A lone phenylalanine sits among leucines on one helix of the target, a phage protein from Bacillota. It belongs to a long helical site where nonpolar side chains are interspersed with lysines and arginines. Every structure and binding effect described here is computed, not measured.

Target sequence: MARNTLKDLNNHLFEQLERLNDDEIQGEKLKEEVERARAMASIATKIIENGNLVLRAKKVMYEQGKEEVPTMLEG

The starting binder lays two helices along this site: SLKEAAETFYEIAENWEKIIRKLEKILEKLEKEGSPESLIKSVEALLEESEKGKEKAKESAELLEEEEEEEEAEEQ

Modelled complex:
Amino acid sequence: MARNTLKDLNNHLFEQLERLNDDEIQGEKLKEEVERARAMASIATKIIENGNLVLRAKKVMYEQGKEEVPTMLEG
Amino acid sequence: SLKEAAETFYEIAENWEKIIRKLEKILEKLEKEGSPESLIKSVEALLEESEKGKEKAKESAELLEEEEEEEEAEEQ
Repeated sequence: MARNTLKDLNNHLFEQLERLNDDEIQGEKLKEEVERARAMASIATKIIENGNLVLRAKKVMYEQGKEEVPTMLEG
Repeated sequence: SLKEAAETFYEIAENWEKIIRKLEKILEKLEKEGSPESLIKSVEALLEESEKGKEKAKESAELLEEEEEEEEAEEQ
């Protein structure tokens, strides 16, 4: 499910950041690792935001007697 | 269950908190060392994205907890 994938992505990001805390990584290599971490963080954040939008849409739908919910929120 | 899903998102938020704390330390080291501004900006951007990740994970957990409470009330 999406939350398991997100948890795996967060753990992977955390492991990469552990190496950034090491003095052995400096200069351009550090910048490359930071940029990679940014990309992963952005993907993780977008997955969470999409999940939140889906949760909010479901809550509104149940409260309003199941109006047709725009499925375009899935993206 | 909804409670287990909420706990998973709180765990994700805690992981984001750890990421934030490490990034803050890395940022302090880069500023102290006089690192290039472009690298400092990249770390700052990652820190901002991580804070968003933490907040959104907490929001997901809170929404799931509210849904669980509503389901329990409706079943009674």

## Variant 1: L46W/L63Y

On the binder's second helix, Leu46 rests against target Ala37 and Arg38, and Leu63 against target Leu55. The aromatic replacements are predicted to impair binding. No reliable pose emerges; one or both rings may be too bulky.

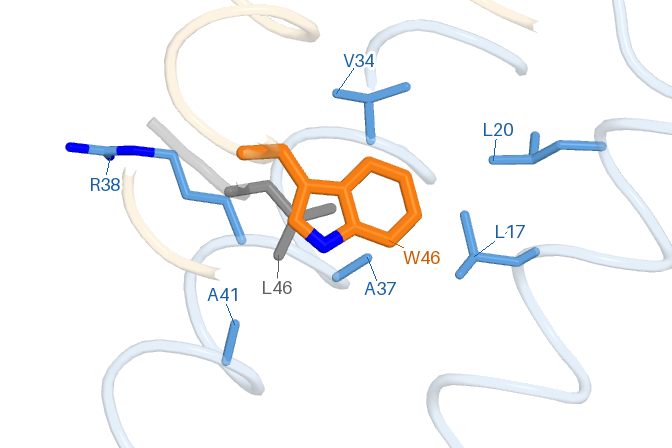
L46W near target Ala37 and Arg38, with the old side chain gray, the new one orange and target residues blue. Dashes in these pictures mark polar contacts in a single prediction; only those that persist from model to model count as bonds in the text.

## Variant 2: L39A/E49A/E59V

Binder Leu39 touches target Leu30 and Lys31, binder Glu49 hydrogen-bonds to target Thr45, and binder Glu59 pairs with target Arg56. The calculation disfavors this set. The placement is uncertain, and lost packing or lost polar contacts could be responsible.

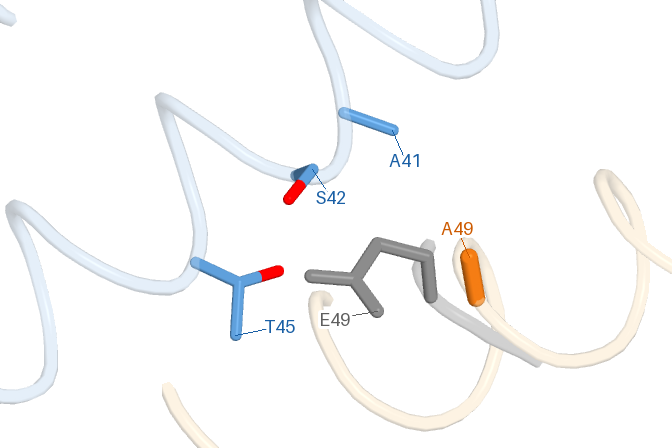
E49A beside target Ala41, Ser42 and Thr45.

## Variant 3: E70R

Glu70, late in the binder's second helix, only grazes target Lys59. With arginine, the design is predicted to bind far more tightly and becomes the current lead. Arg70 lies against target Lys59 and Tyr62, and binder Trp16 gains contact with target Thr45. Arginine's reach and its flat, cationic tip probably suit the tyrosine ring.

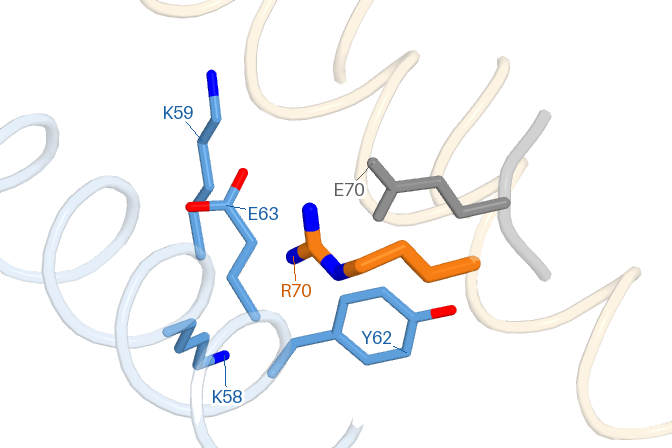
E70R with target Lys59 and Tyr62.

## Variant 4: L23R/E33W

On the binder's first helix, Leu23 touches target Leu17, while Glu33 has no consistent partner. The pair is computed to be strongly unfavorable. No dependable pose results, but placing a charge against leucine is a plausible cost.

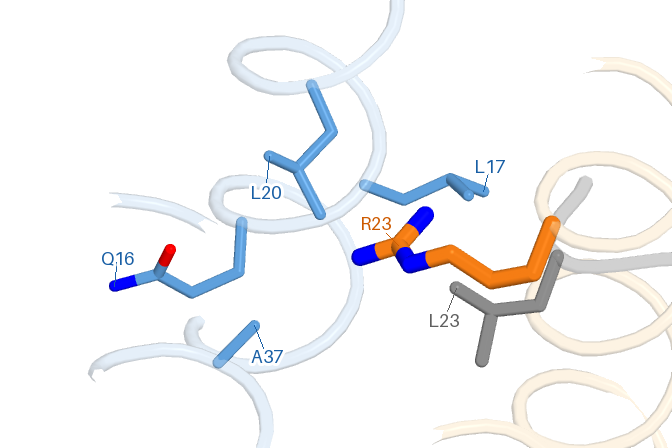
L23R near target Leu17, Leu20 and Ala37.

## Variant 5: E49K/L63R

Binder Glu49 sits against target Ala41, Ser42 and Thr45, and binder Leu63 covers target Leu55. This variant is predicted to bind far more weakly. Its contacts cannot be assigned, though the new positive charges may be unwelcome near the target's arginines.

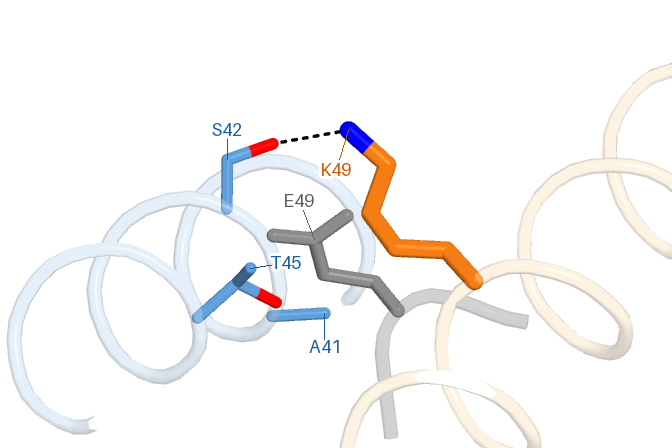
E49K beside target Ala41, Ser42 and Thr45.

## Variant 6: A5R/W16F/E74A

Binder Ala5 touches target Arg3, and binder Glu74 touches target Tyr62. The first helix's Trp16 spans target Leu13, Ala41, Ala44 and Thr45. The calculation favors the combination, and all three edits carry forward.

Arg5 still meets target Arg3, Phe16 keeps target Leu13, and Ala74 has no stable contact. Binder Phe9 and Ile12 gain target Ile48 and Asn10, respectively, although a salt bridge to target Lys7 is lost. The smaller ring may let the helix settle differently, but no edit is isolated.

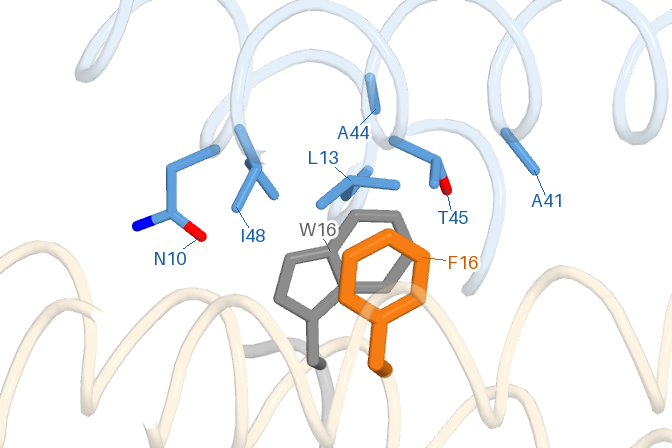
W16F among target Leu13, Ala41, Ala44 and Thr45.

## Variant 7: R5A/N15E/S42E

Binder Arg5 contacts target Arg3, Asn15 hydrogen-bonds to target Asn10, and Ser42 skims target Val34 and Arg38. The edits are predicted to diminish binding sharply. With no trustworthy pose, the cause is unclear; either glutamate might sit too near nonpolar surface.

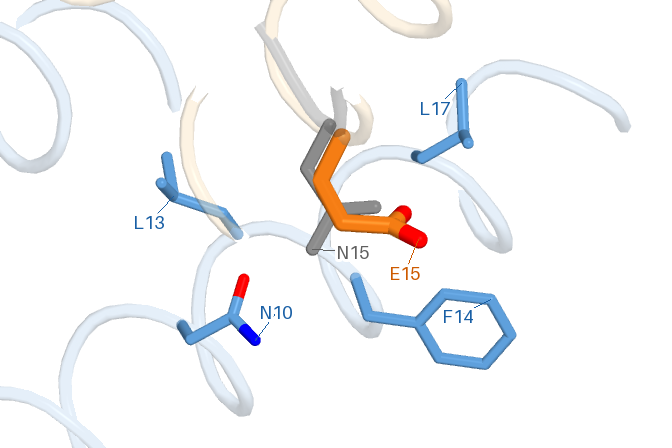
N15E, laid onto the earlier design's pose, near target Asn10, Leu13 and Phe14.

## Variant 8: L39Y/L46A

Binder Leu39 lies against target Leu30 and Lys31, and Leu46 against target Ala37 and Arg38. Predicted to improve binding, this variant becomes the current lead. Tyr39 retains target Lys31, Ala46 retains target Arg38, and binder Phe16 now reaches target Ala41. Less bulk at position 46 may ease the fit, though tyrosine could contribute as well.

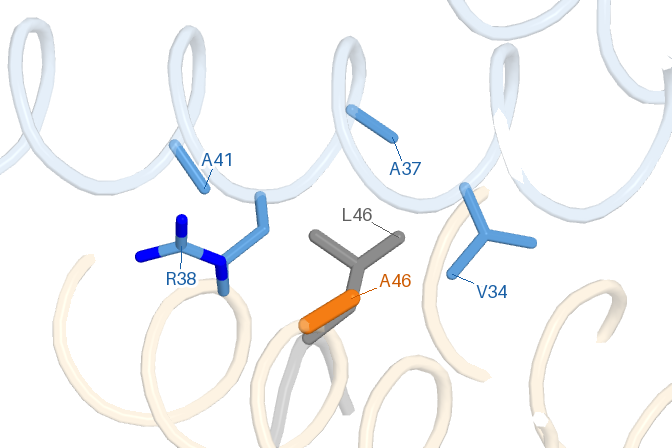
L46A with target Val34, Ala37, Arg38 and Ala41.

## Variant 9: L63F

Binder Leu63 makes a nonpolar contact with target Leu55. Phenylalanine is strongly disfavored by the calculation. The ring meets target Arg56 instead, and binder Glu59 loses its salt bridge to that arginine. Together with the tyrosine and arginine variants, this suggests that leucine's shape matters here.

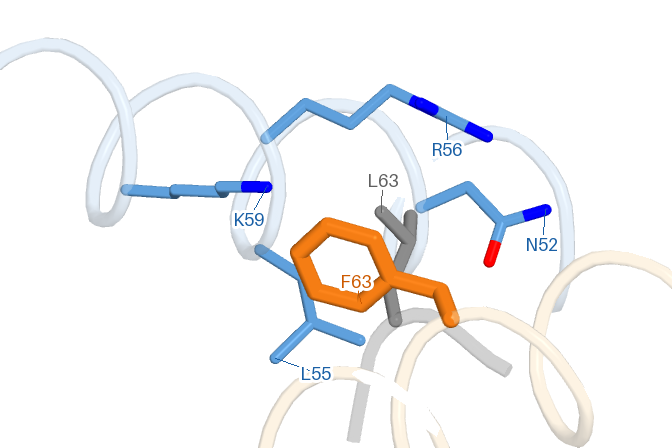
L63F beside target Leu55 and Arg56.

## Variant 10: E11Y/K22P

In the binder's first helix, Glu11 hydrogen-bonds to target Asn10 and Lys22 leans on target Leu20. The variant is predicted to bind much more weakly. Tyr11 finds no lasting partner, while Pro22 touches target Leu17. Proline probably distorts the helix, and the lost hydrogen bond may add to the cost.

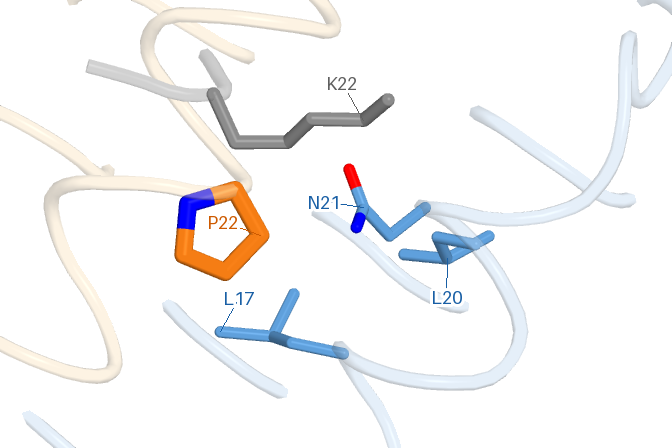
K22P near target Leu17, Leu20 and Asn21.

## Variant 11: E59D/L64E

Binder Glu59 forms a salt bridge with target Arg56, and Leu64 touches target Leu55. Predicted binding is essentially unchanged, so the current lead stays. Asp59 preserves the bridge and hydrogen-bonds to target Asn52, while Glu64 still meets target Leu55. Both replacements appear to fill the old roles.

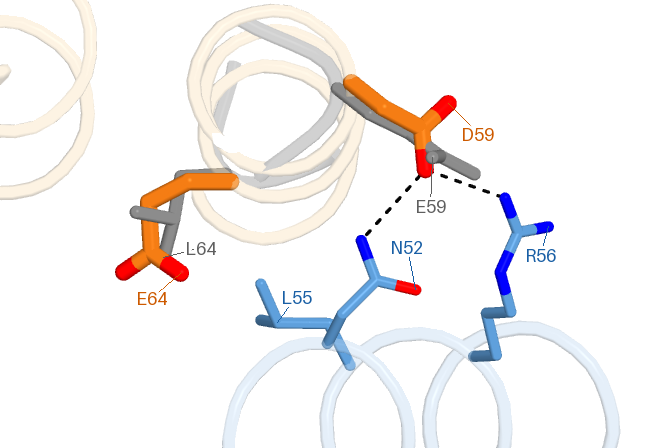
E59D/L64E with target Asn52, Leu55 and Arg56.

## Variant 12: K56Y/L64V

Binder Lys56 rests on target Glu49, close to the like charge of target Arg56, and binder Leu64 contacts target Leu55. The pair is computed to be roughly neutral and is not kept. Tyr56 touches target Thr45 and Asn52 and hydrogen-bonds to target Glu49, while Val64 retains the leucine contact. The contacts do not explain why no gain follows.

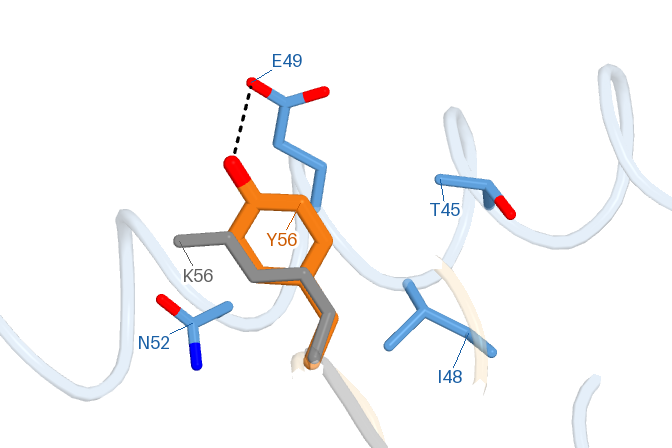
K56Y near target Thr45, Glu49 and Asn52.

## Variant 13: K18M

Lys18, on the binder's first helix, lies against target Leu17. Methionine makes little predicted difference and is not carried forward. It touches the same leucine, suggesting that lysine's hydrocarbon stem already suffices.

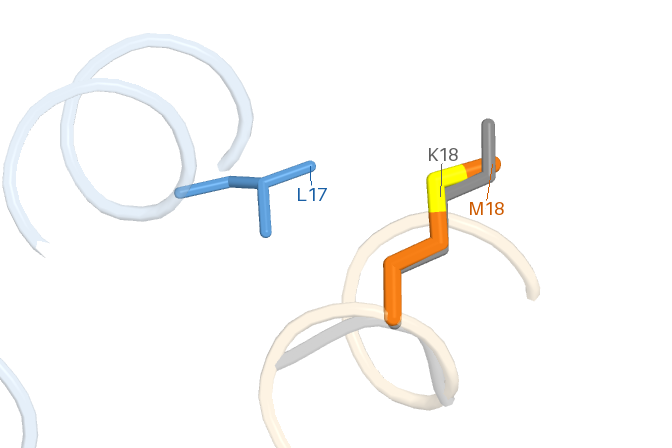
K18M beside target Leu17.

## Variant 14: S60L

Ser60, on the binder's second helix, hydrogen-bonds to target Asn52. The edit is predicted to impair binding severely. Leu60 contacts target Ile48, Gly51 and Asn52, but its side chain cannot make that bond. Contacts with target Lys7 and Thr45 are also lost elsewhere, so the added bulk may displace the binder.

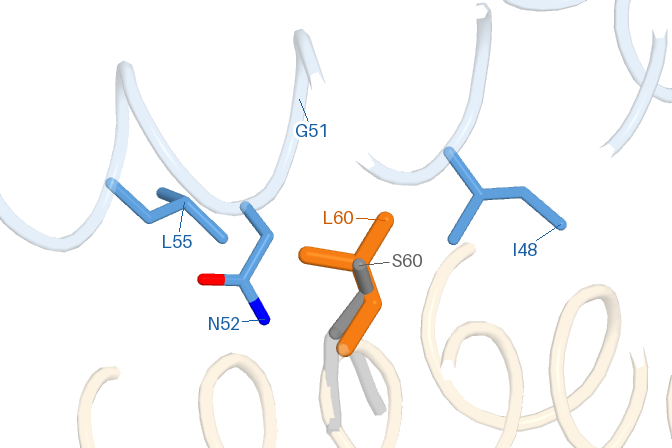
S60L among target Ile48, Gly51 and Asn52.

## Variant 15: E49A

Binder Glu49 touches target Ala41 and Ser42 and has a backbone hydrogen bond with target Thr45. The calculation finds about the same binding, and the current lead stands. Ala49 keeps only target Ala41, but binder Lys52 picks up target Thr45 and a salt bridge to target Glu49, perhaps compensating. This hints that the cost in variant 2 involves its other edits.

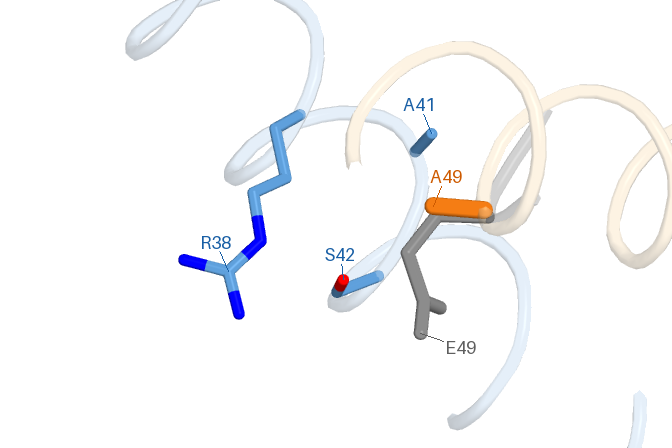
E49A near target Arg38, Ala41 and Ser42.

## Variant 16: F9W/E11D/A45V

Binder Phe9 spans target Leu6 and Ile48, Glu11 hydrogen-bonds to target Asn10, and Ala45 touches target Arg38. Together the edits are computed to be highly unfavorable. Trp9 and Val45 keep their partners, but Asp11 scarcely reaches its own, and binder Ile12 loses target Leu13. Extra bulk, the shorter acid or both may be responsible.

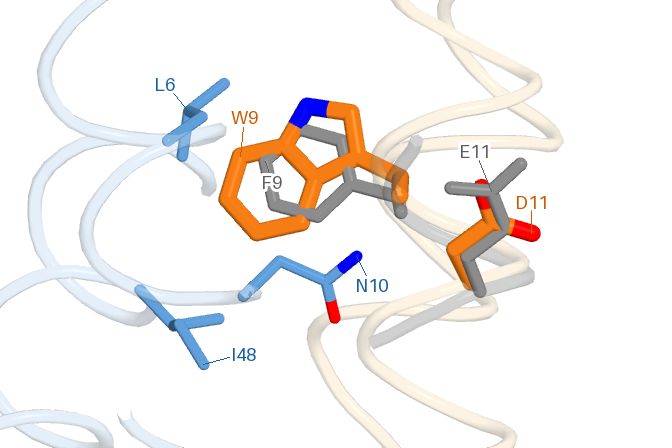
F9W/E11D with target Leu6, Asn10 and Ile48.

## Variant 17: N15T/L30W/A57S

Binder Asn15 hydrogen-bonds to target Asn10, while binder Leu30 and Ala57 only brush target Leu30 and Ile48, respectively. The set is predicted to boost binding and gives the current lead.

Thr15 keeps the hydrogen bond and adds contact with target Leu13 and Phe14, which suits a side chain bearing both hydroxyl and methyl groups. Trp30 covers target Leu30, Lys31 and Val34, while Ser57 remains marginal. Broader packing at positions 15 and 30 is a likely reason, though the edits cannot be separated.

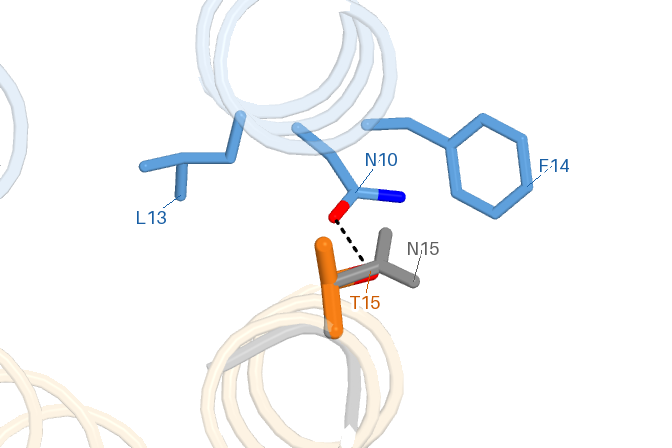
N15T beside target Asn10, Leu13 and Phe14.

## Variant 18: R5M/S38D/A46E

Binder Arg5 lightly touches the target's N-terminal end, Ser38 grazes target Lys31, and Ala46 meets target Arg38. The calculation disfavors this variant. Met5 contacts target Arg3, Asp38 forms a salt bridge with target Lys31, and Glu46 lies against target Ala37 and Arg38. However, binder Leu23 and Trp30 both lose target Val34, which may outweigh the new bridge.

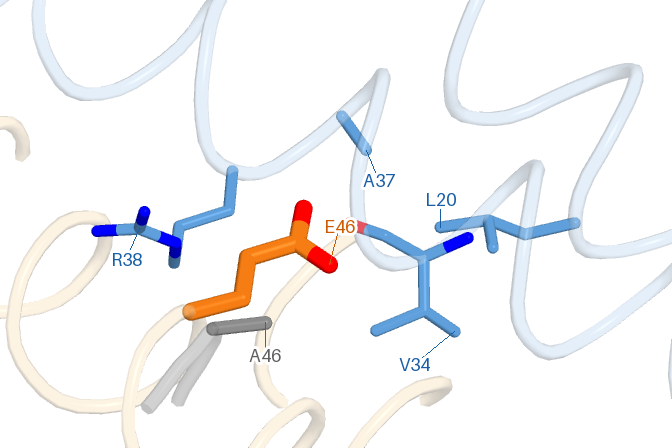
A46E near target Val34, Ala37 and Arg38.

## The overall best design

Variant 17 is the best design and is predicted to bind far more tightly than the start. It carries A5R/N15T/W16F/L30W/L39Y/L46A/A57S/E70R/E74A.

Final sequence: SLKERAETFYEIAETFEKIIRKLEKILEKWEKEGSPESYIKSVEAALEESEKGKEKSKESAELLEEEEEREEAAEQ

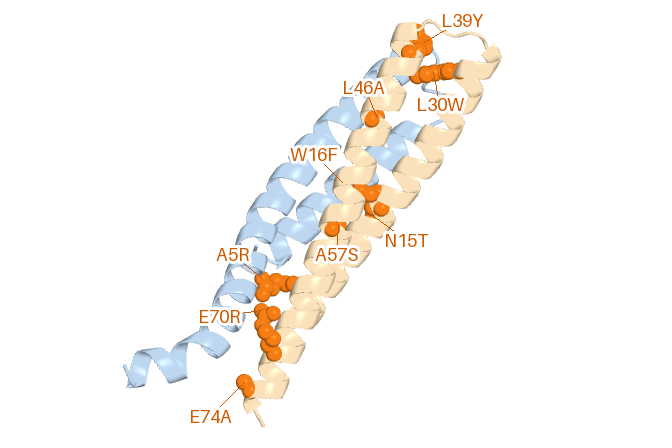
The final complex, with the target pale blue, the binder pale orange and side chains that differ from the start as orange spheres.

## What the predictions favor

The clearest preferences come from single edits on the binder's second helix: arginine at 70 against target Tyr62, leucine at 63 against target Leu55, and a small hydrogen-bonding serine at 60 facing target Asn52.

Combined edits give less certain support to binder Phe9, Thr15 and Phe16 along the surface around target Leu6 and Leu13, and to Glu11 near target Lys7 and Asn10. They also favor binder Trp30 and Tyr39 around target Lys31, alanine at binder position 46 and arginine at 5. Binder positions 18, 49, 56 and 64 tolerate some substitution, and either acid at 59 pairs with target Arg56.

The predictions argue against extra bulk at binder positions 60 and 63 and, more tentatively, at 9 and 46. Proline within the first helix and charges at 15 or 23 appear only in strongly disfavored combinations. Added contacts alone do not ensure a predicted gain, especially when existing ones are displaced.